# Mutating a minibinder against Mucilaginibacter aspartate 1-decarboxylase

Target, aspartate 1-decarboxylase: MDLTSSLLKSEIQYVLVNRIYPDGEDYLLLDEEILEAAKILENERVLIFNHNNGATFETYVLKAGKGSHACFVCGSATRLVHAGDHINILSYARWVTGPPPTEYPFIIVLFKNQLPLQH

Starting minibinder: MDRESPLILYPADGREVIVWLDEDGNFVDANDRVVDIEEYRYRRGGQLYRIRPEDVEENDDYAVIRAPPIR

Modelled complex:
């Protein structure tokens, strides 16, 4: 059995939630361009912090179209988020063997302005 | 100027400052004064990070900061 730990790898700060969809499975649908910038994979489990109400929850990520500027919260997590809220998205790396490396860069995505939903 | 994504910085004297990225790629405080980001540290968990201009890649819409820990 290998020793594992979770280390914060990246965060996307203050993302505008465009829409919520309460039916169906829990996930966050996020613009692929932003996921690539943050080095977050499709189906990765992320931690969400809602700036508007202080709620936190975990969900997994699916890709929206590149350049869409989409940030949709889906499923039961929608009782913790409204459209128009701002969230942080935190991604963690798992370290499987040995002590975690201290030289890995931390990735931060900061917006200059909130981008309108395209489509 | 719209201000969206704050970044909280940690100075040597212990009092944090909140900055935002403006349209020109400057980090500014709440009074729209340009902050010399290299004089501050970004703190996350037990790690301190120094952000230098070369650590920041930006376009018109957002910036990606790749900050190695201070060590």
């Amino acid at each position: 059995m290998d020793l594992t730990s979770s280390l914060l790898k990246s965060e996307i700060q203050y993302v505008l939630v465009n829409r919520i969809y309460p039916d169906g499975e829990d996930y966050l649908l996020l613009d692929e361009e932003i996921l690539e910038a943050a080095k977050i994979l499709e189906n990765e489990r992320v931690l969400i912090f809602n700036h508007n109400n202080g709620a936190t929850f975990e969900t997994y990520v699916l890709k929206a179209g590149k350049g869409s500027h989409a940030c949709f919260v889906c499923g039961s997590a929608t009782r913790l988020v409204h459209a128009g809220d701002h969230i942080n998205i935190l991604s963690y790396a798992r370290w499987v063997t040995g002590p975690p490396p201290t030289e890995y860069p931390f990735i931060i995505v900061l917006f200059k302005n909130q981008l309108p939903l395209q489509h | 100027m719209d201000r969206e994504s704050p970044l909280i910085l940690y100075p040597a004297d212990g009092r944090e400052v909140i900055v935002w990225l403006d349209e020109d790629g400057n980090f500014v405080d709440a009074n729209d004064r340009v902050v010399d980001i290299e004089e501050y540290r970004y703190r996350r968990g037990g790690q301190l990070y120094r952000i230098r201009p070369e650590d920041v890649e930006e376009n018109d819409d957002y910036a990606v900061i790749r900050a190695p820990p201070i060590r």

The site centred on a target strand running from F106 to F111. The binder's seventh strand paired with it, through backbone hydrogen bonds from A63, I65 and A67 to target L110, I108 and F106. Flanking this strand were a target helix bearing E33, I34 and A37, another strand bearing E11 and Q13, and the tail beginning at K112.

All structures and binding effects here were computed, not measured. Each mutant was compared with the reference, the best design up to that point.

## E4->K + A63->P

Against the starting design, E4->K + A63->P lost heavily on predicted affinity. No reliable pose emerged. Binder E4 had hydrogen-bonded to target H86, and A63 had paired with target L110. Proline lacks the amide hydrogen for such pairing, but the charge reversal may also have hurt.

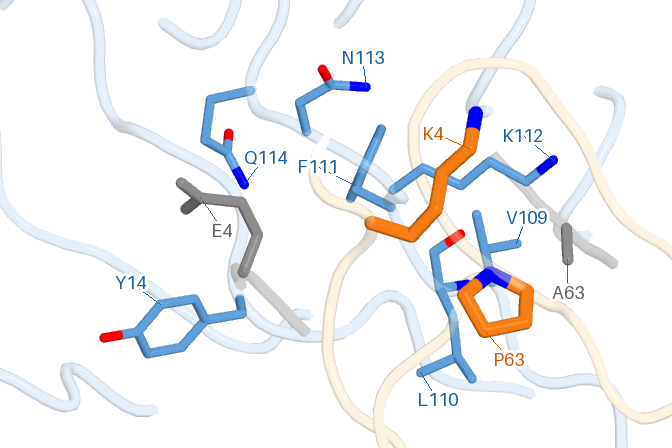
E4->K + A63->P laid onto the earlier pose near target Y14 and V109 to Q114, with old side chains gray, new ones orange and target residues blue. Here and below, any dashes link polar atoms that lie close in one sampled model; a bond that most other predictions lack is treated as absent in the text.

## N59->R

N59->R raised predicted binding and became the reference. This loop position kept its backbone hydrogen bond to target K112, while binder L21 gained packing on target L110. The arginine made no new contact that would explain the gain.

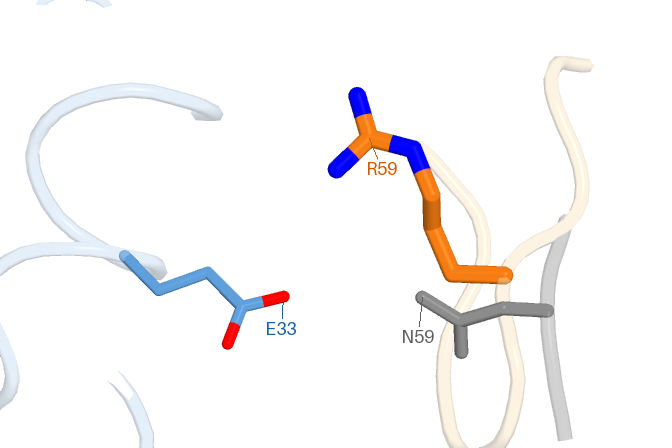
N59->R with target E33.

## F27->Y

With F27->Y in place, modelled binding was about the same, so the reference stayed. Phenylalanine had packed on target L110, whereas tyrosine only grazed it. A new backbone hydrogen bond from binder E23 to target N113 may have compensated.

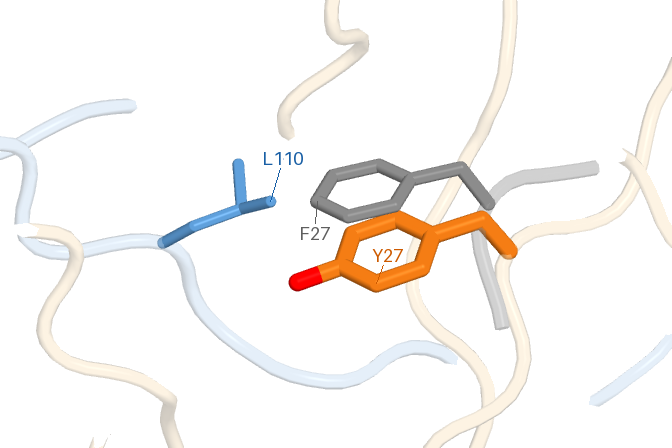
F27->Y with target L110.

## L7->Y

The L7->Y mutant was predicted to lose much of its affinity. Leucine, in the binder's first strand, had packed on target L110, and with tyrosine the complex could not be modelled confidently. The larger, rigid ring probably did not fit.

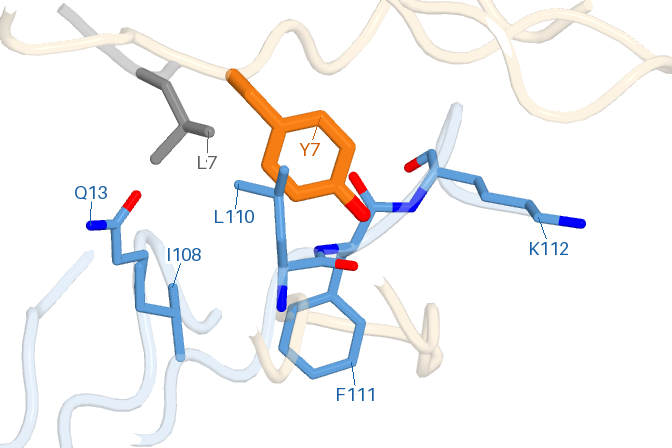
L7->Y laid onto the earlier pose near target Q13, I108 and L110 to K112.

## Y42->A

Y42->A fell far behind the reference in computed affinity. From the binder's fourth strand, tyrosine had packed on target F106 and I108 and hydrogen-bonded to Q13, suiting a spot where hydrophobic surface meets polar. Alanine reached none of them.

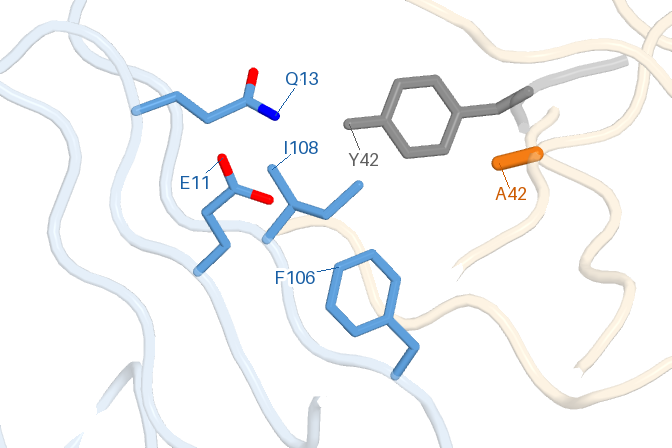
Y42->A with target E11, Q13, F106 and I108.

## L7->R

For L7->R, predicted binding went down. Arginine gave up leucine's packing on target L110 and found no lasting partner. Together with the tyrosine result, this suggested a need for a hydrophobic side chain of moderate size.

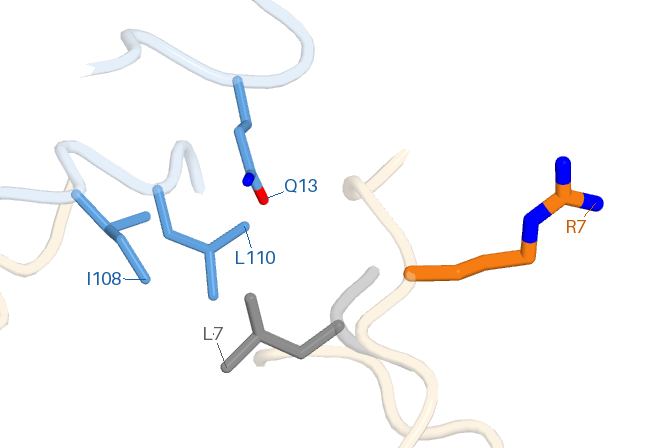
L7->R with target Q13, I108 and L110.

## P69->T

With P69->T, binding was expected to match the reference, and the mutation was not kept. Both side chains merely brushed target T102 and Y104 at the end of the pairing strand, so little seemed to be at stake.

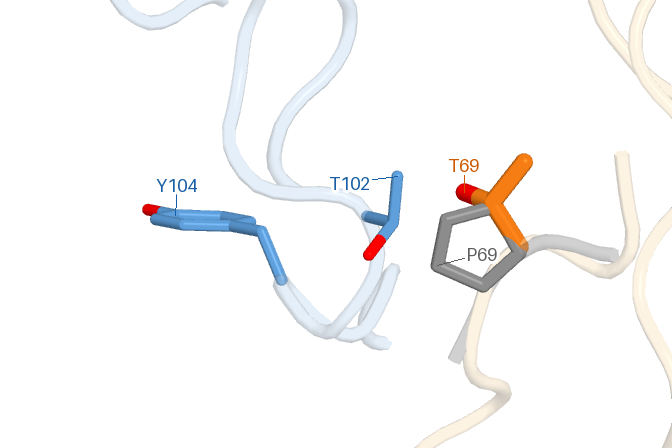
P69->T with target T102 and Y104.

## F27->V + P69->H

The F27->V + P69->H mutant suffered a large predicted loss of affinity. Histidine picked up target P100, but valine lost the contact with target L110, and binder L21 came off target K112. Shrinking the ring may have loosened that hydrophobic cluster, though neither mutation was tested alone.

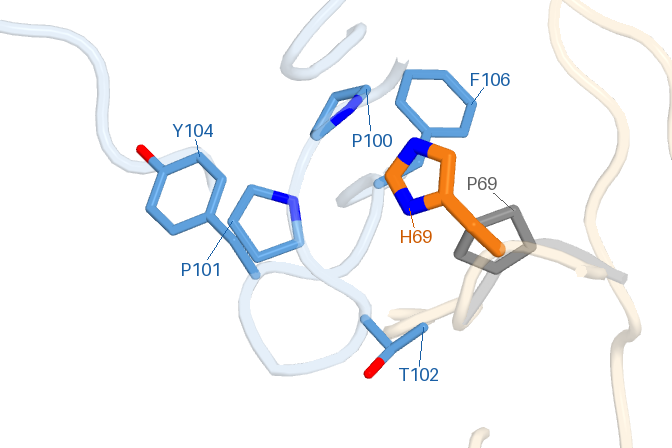
P69->H with target P100, P101, T102, Y104 and F106.

## A63->L

Against the reference, A63->L lost on modelled affinity. Backbone pairing with target L110 survived, but leucine added no packing, and binder I65 slipped off target I108. Extra bulk may have disturbed the fit between the strands.

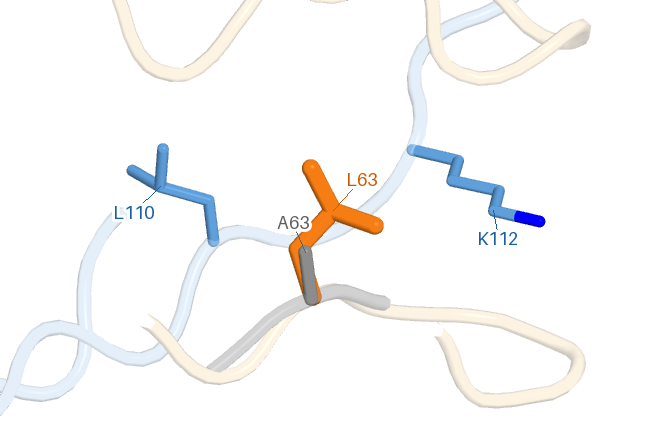
A63->L with target L110 and K112.

## I65->S

I65->S sent predicted binding sharply down. No dependable pose remained. Isoleucine had both paired with target I108 and packed on I108 and L110. Small, polar serine presumably left those side chains uncovered, and it also favors strands less.

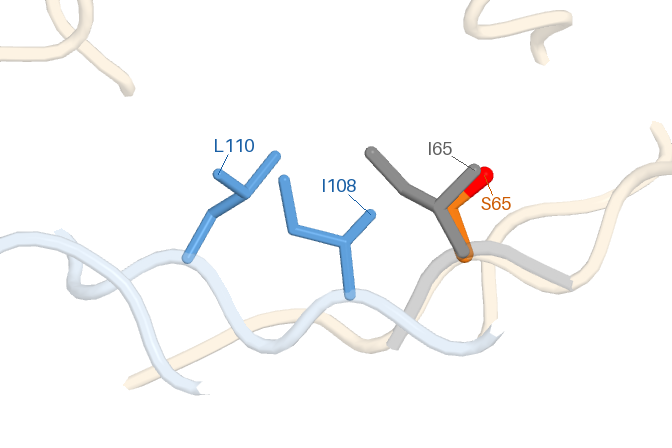
I65->S with target I108 and L110.

## V64->S

With V64->S in place, computed binding was weaker. Valine had only skimmed target A37, I107 and I108. Serine hydrogen-bonded to the A37 backbone, but binder I65 lost its packing on I108. The new bond perhaps did not repay the loss of a β-branched strand former.

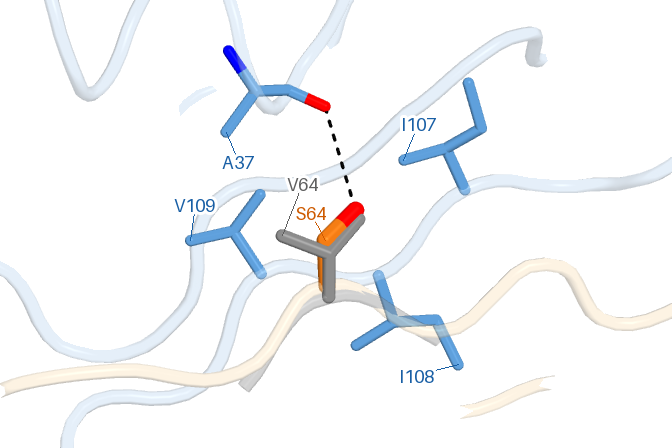
V64->S with target A37 and I107 to V109.

## D22->L

The D22->L mutant was predicted to gain affinity and became the reference. Aspartate, in the binder's second strand, had hardly reached target K112, whereas leucine packed on N113, L115 and P116. Binder L21 and E23 gained backbone hydrogen bonds to N113, and D24 met L115. A nonpolar surface apparently gave the target's tail somewhere to settle, outweighing lost packing between binder I65 and target I108.

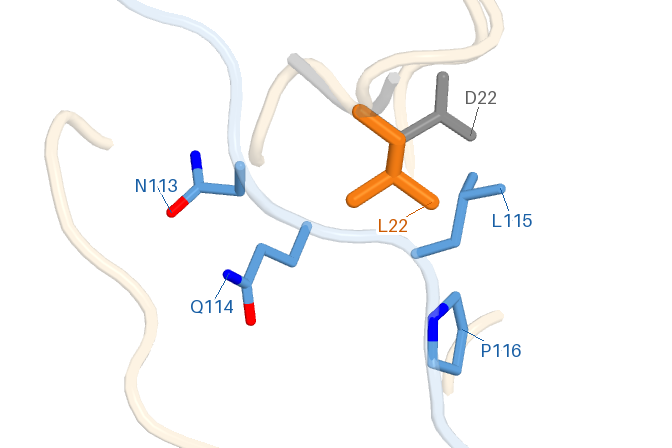
D22->L with target N113 to P116.

## Y49->N

Y49->N trailed the new reference in predicted affinity. Tyrosine, in the binder's fifth strand, had packed on target F106. The shorter, polar asparagine held no contact, probably leaving that ring more exposed.

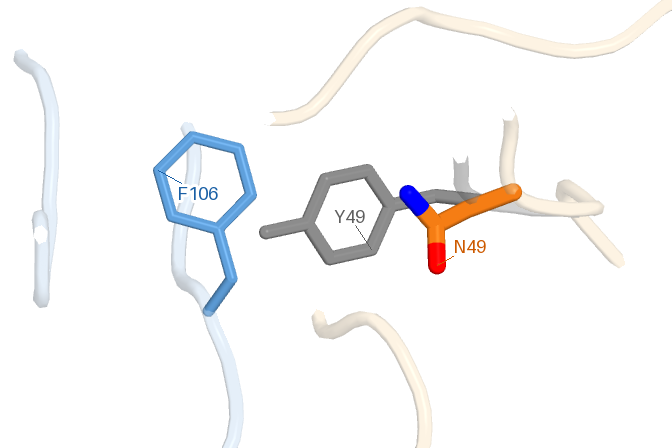
Y49->N with target F106.

## E4->R + L21->D

For E4->R + L21->D, modelled binding dropped steeply. Binder E4 had engaged target H86 and N113, while L21 had packed on target L110 and K112 and hydrogen-bonded to N113. Neither replacement kept a stable contact, and binder R3, W20 and L22 also let go of N113. Aspartate would be a poor neighbor for L110, but the blame could not be apportioned.

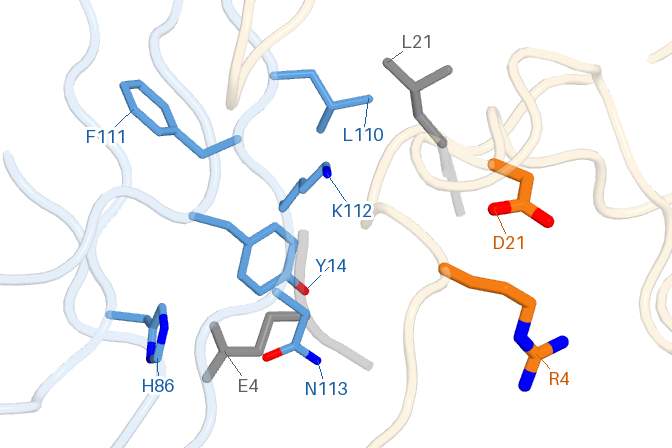
E4->R + L21->D with target Y14, H86 and L110 to N113.

## Y62->I

With Y62->I, binding was predicted to weaken. Tyrosine had bridged target helix and strand, hydrogen-bonding to E33 and packing on E33, I34, V109 and F111. Isoleucine retained only V109 and F111, apparently too short to reach the helix.

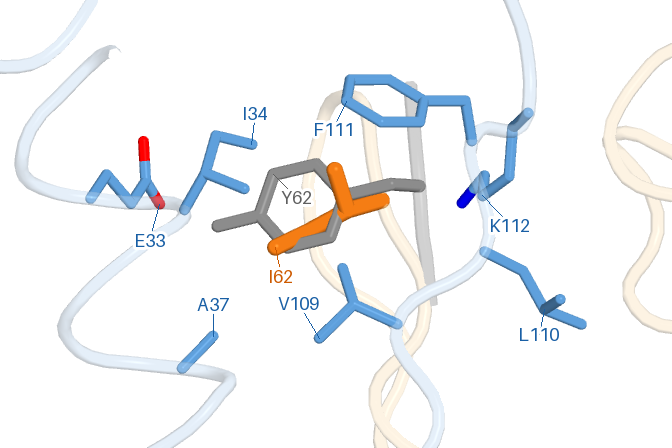
Y62->I with target E33, I34, A37 and V109 to K112.

## Y62->E

The Y62->E mutant also lost computed affinity. Glutamate touched the target helix at E33, I34 and A37 but left V109 and F111, and the pose shifted. Its negative charge sat close to E33, which likely added repulsion to the loss of the ring.

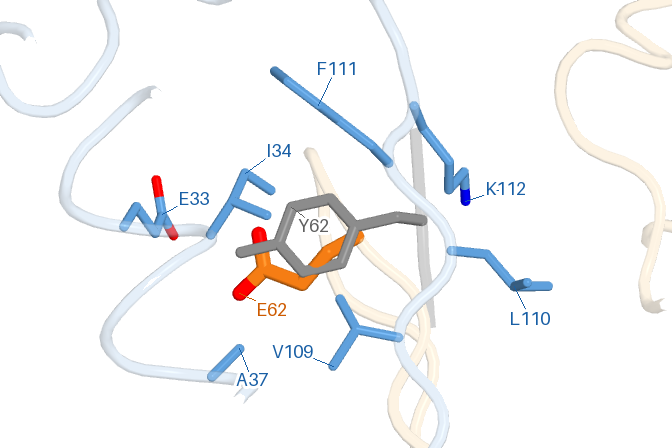
Y62->E with target E33, I34, A37 and V109 to K112.

## R66->I

R66->I tied with the reference on predicted affinity and was not carried forward. Arginine had packed on target P105 but lay near the like charge of K39. Isoleucine removed that charge yet made only glancing contact with P105 and F106, so the effects may have cancelled.

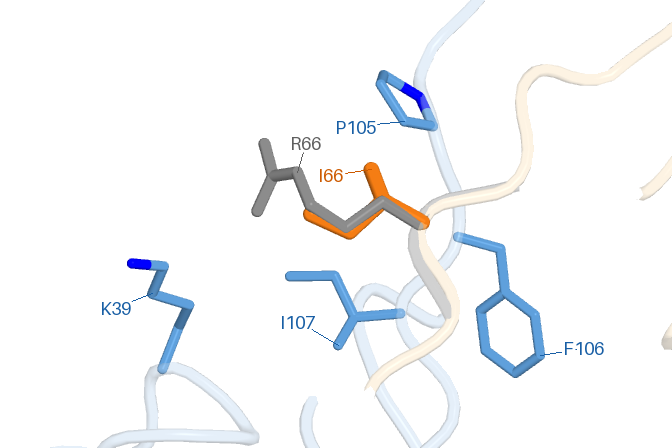
R66->I with target K39 and P105 to I107.

## Y62->F + P68->K

Y62->F + P68->K improved predicted binding and became the reference. Phenylalanine gave up the hydrogen bond to target E33, kept tyrosine's packing and added A37. Lysine packed on target P105, which proline had scarcely touched. Either mutation could have supplied the gain.

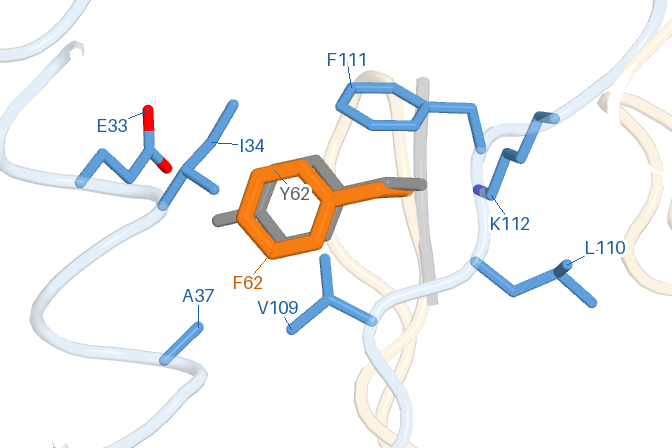
Y62->F with target E33, I34, A37 and V109 to K112.

## The resulting design

The best design carried D22->L + N59->R + Y62->F + P68->K. It was predicted to bind far better than the start, with a confidently modelled interface.

Final sequence: MDRESPLILYPADGREVIVWLLEDGNFVDANDRVVDIEEYRYRRGGQLYRIRPEDVEERDDFAVIRAKPIR

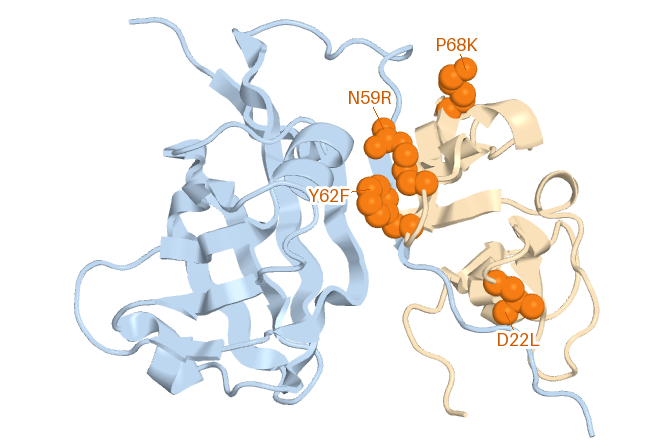
The final complex, with the target pale blue, the binder pale orange and side chains that differ from the start as orange spheres.

## What this target wants

The predictions favored a binder that paired with the target's F106 to F111 strand and covered its hydrophobic side chains. On the pairing strand, that meant a small residue at binder position 63 and β-branched hydrophobes at 64 and 65. An aromatic at 62 did best, spanning the target helix and V109 and F111.

Around that strand, the models preferred binder L7 against target L110, Y42 against F106, I108 and Q13, and Y49 against F106. Leucine at 22, beside L21, engaged the target's tail. Arginine at 59 helped for unclear reasons, and lysine at 68 was supported only together with F62. Positions 27, 66 and 69 each tolerated a substitution.

The predictions argued against shrinking the interface aromatics, adding bulk at 7 or 63, putting polar residues in place of the hydrophobic anchors, and setting an acid beside target E33. Proline at 63, aspartate at 21 and a positive charge at 4 were also suspect, though each was tested only in a double mutant.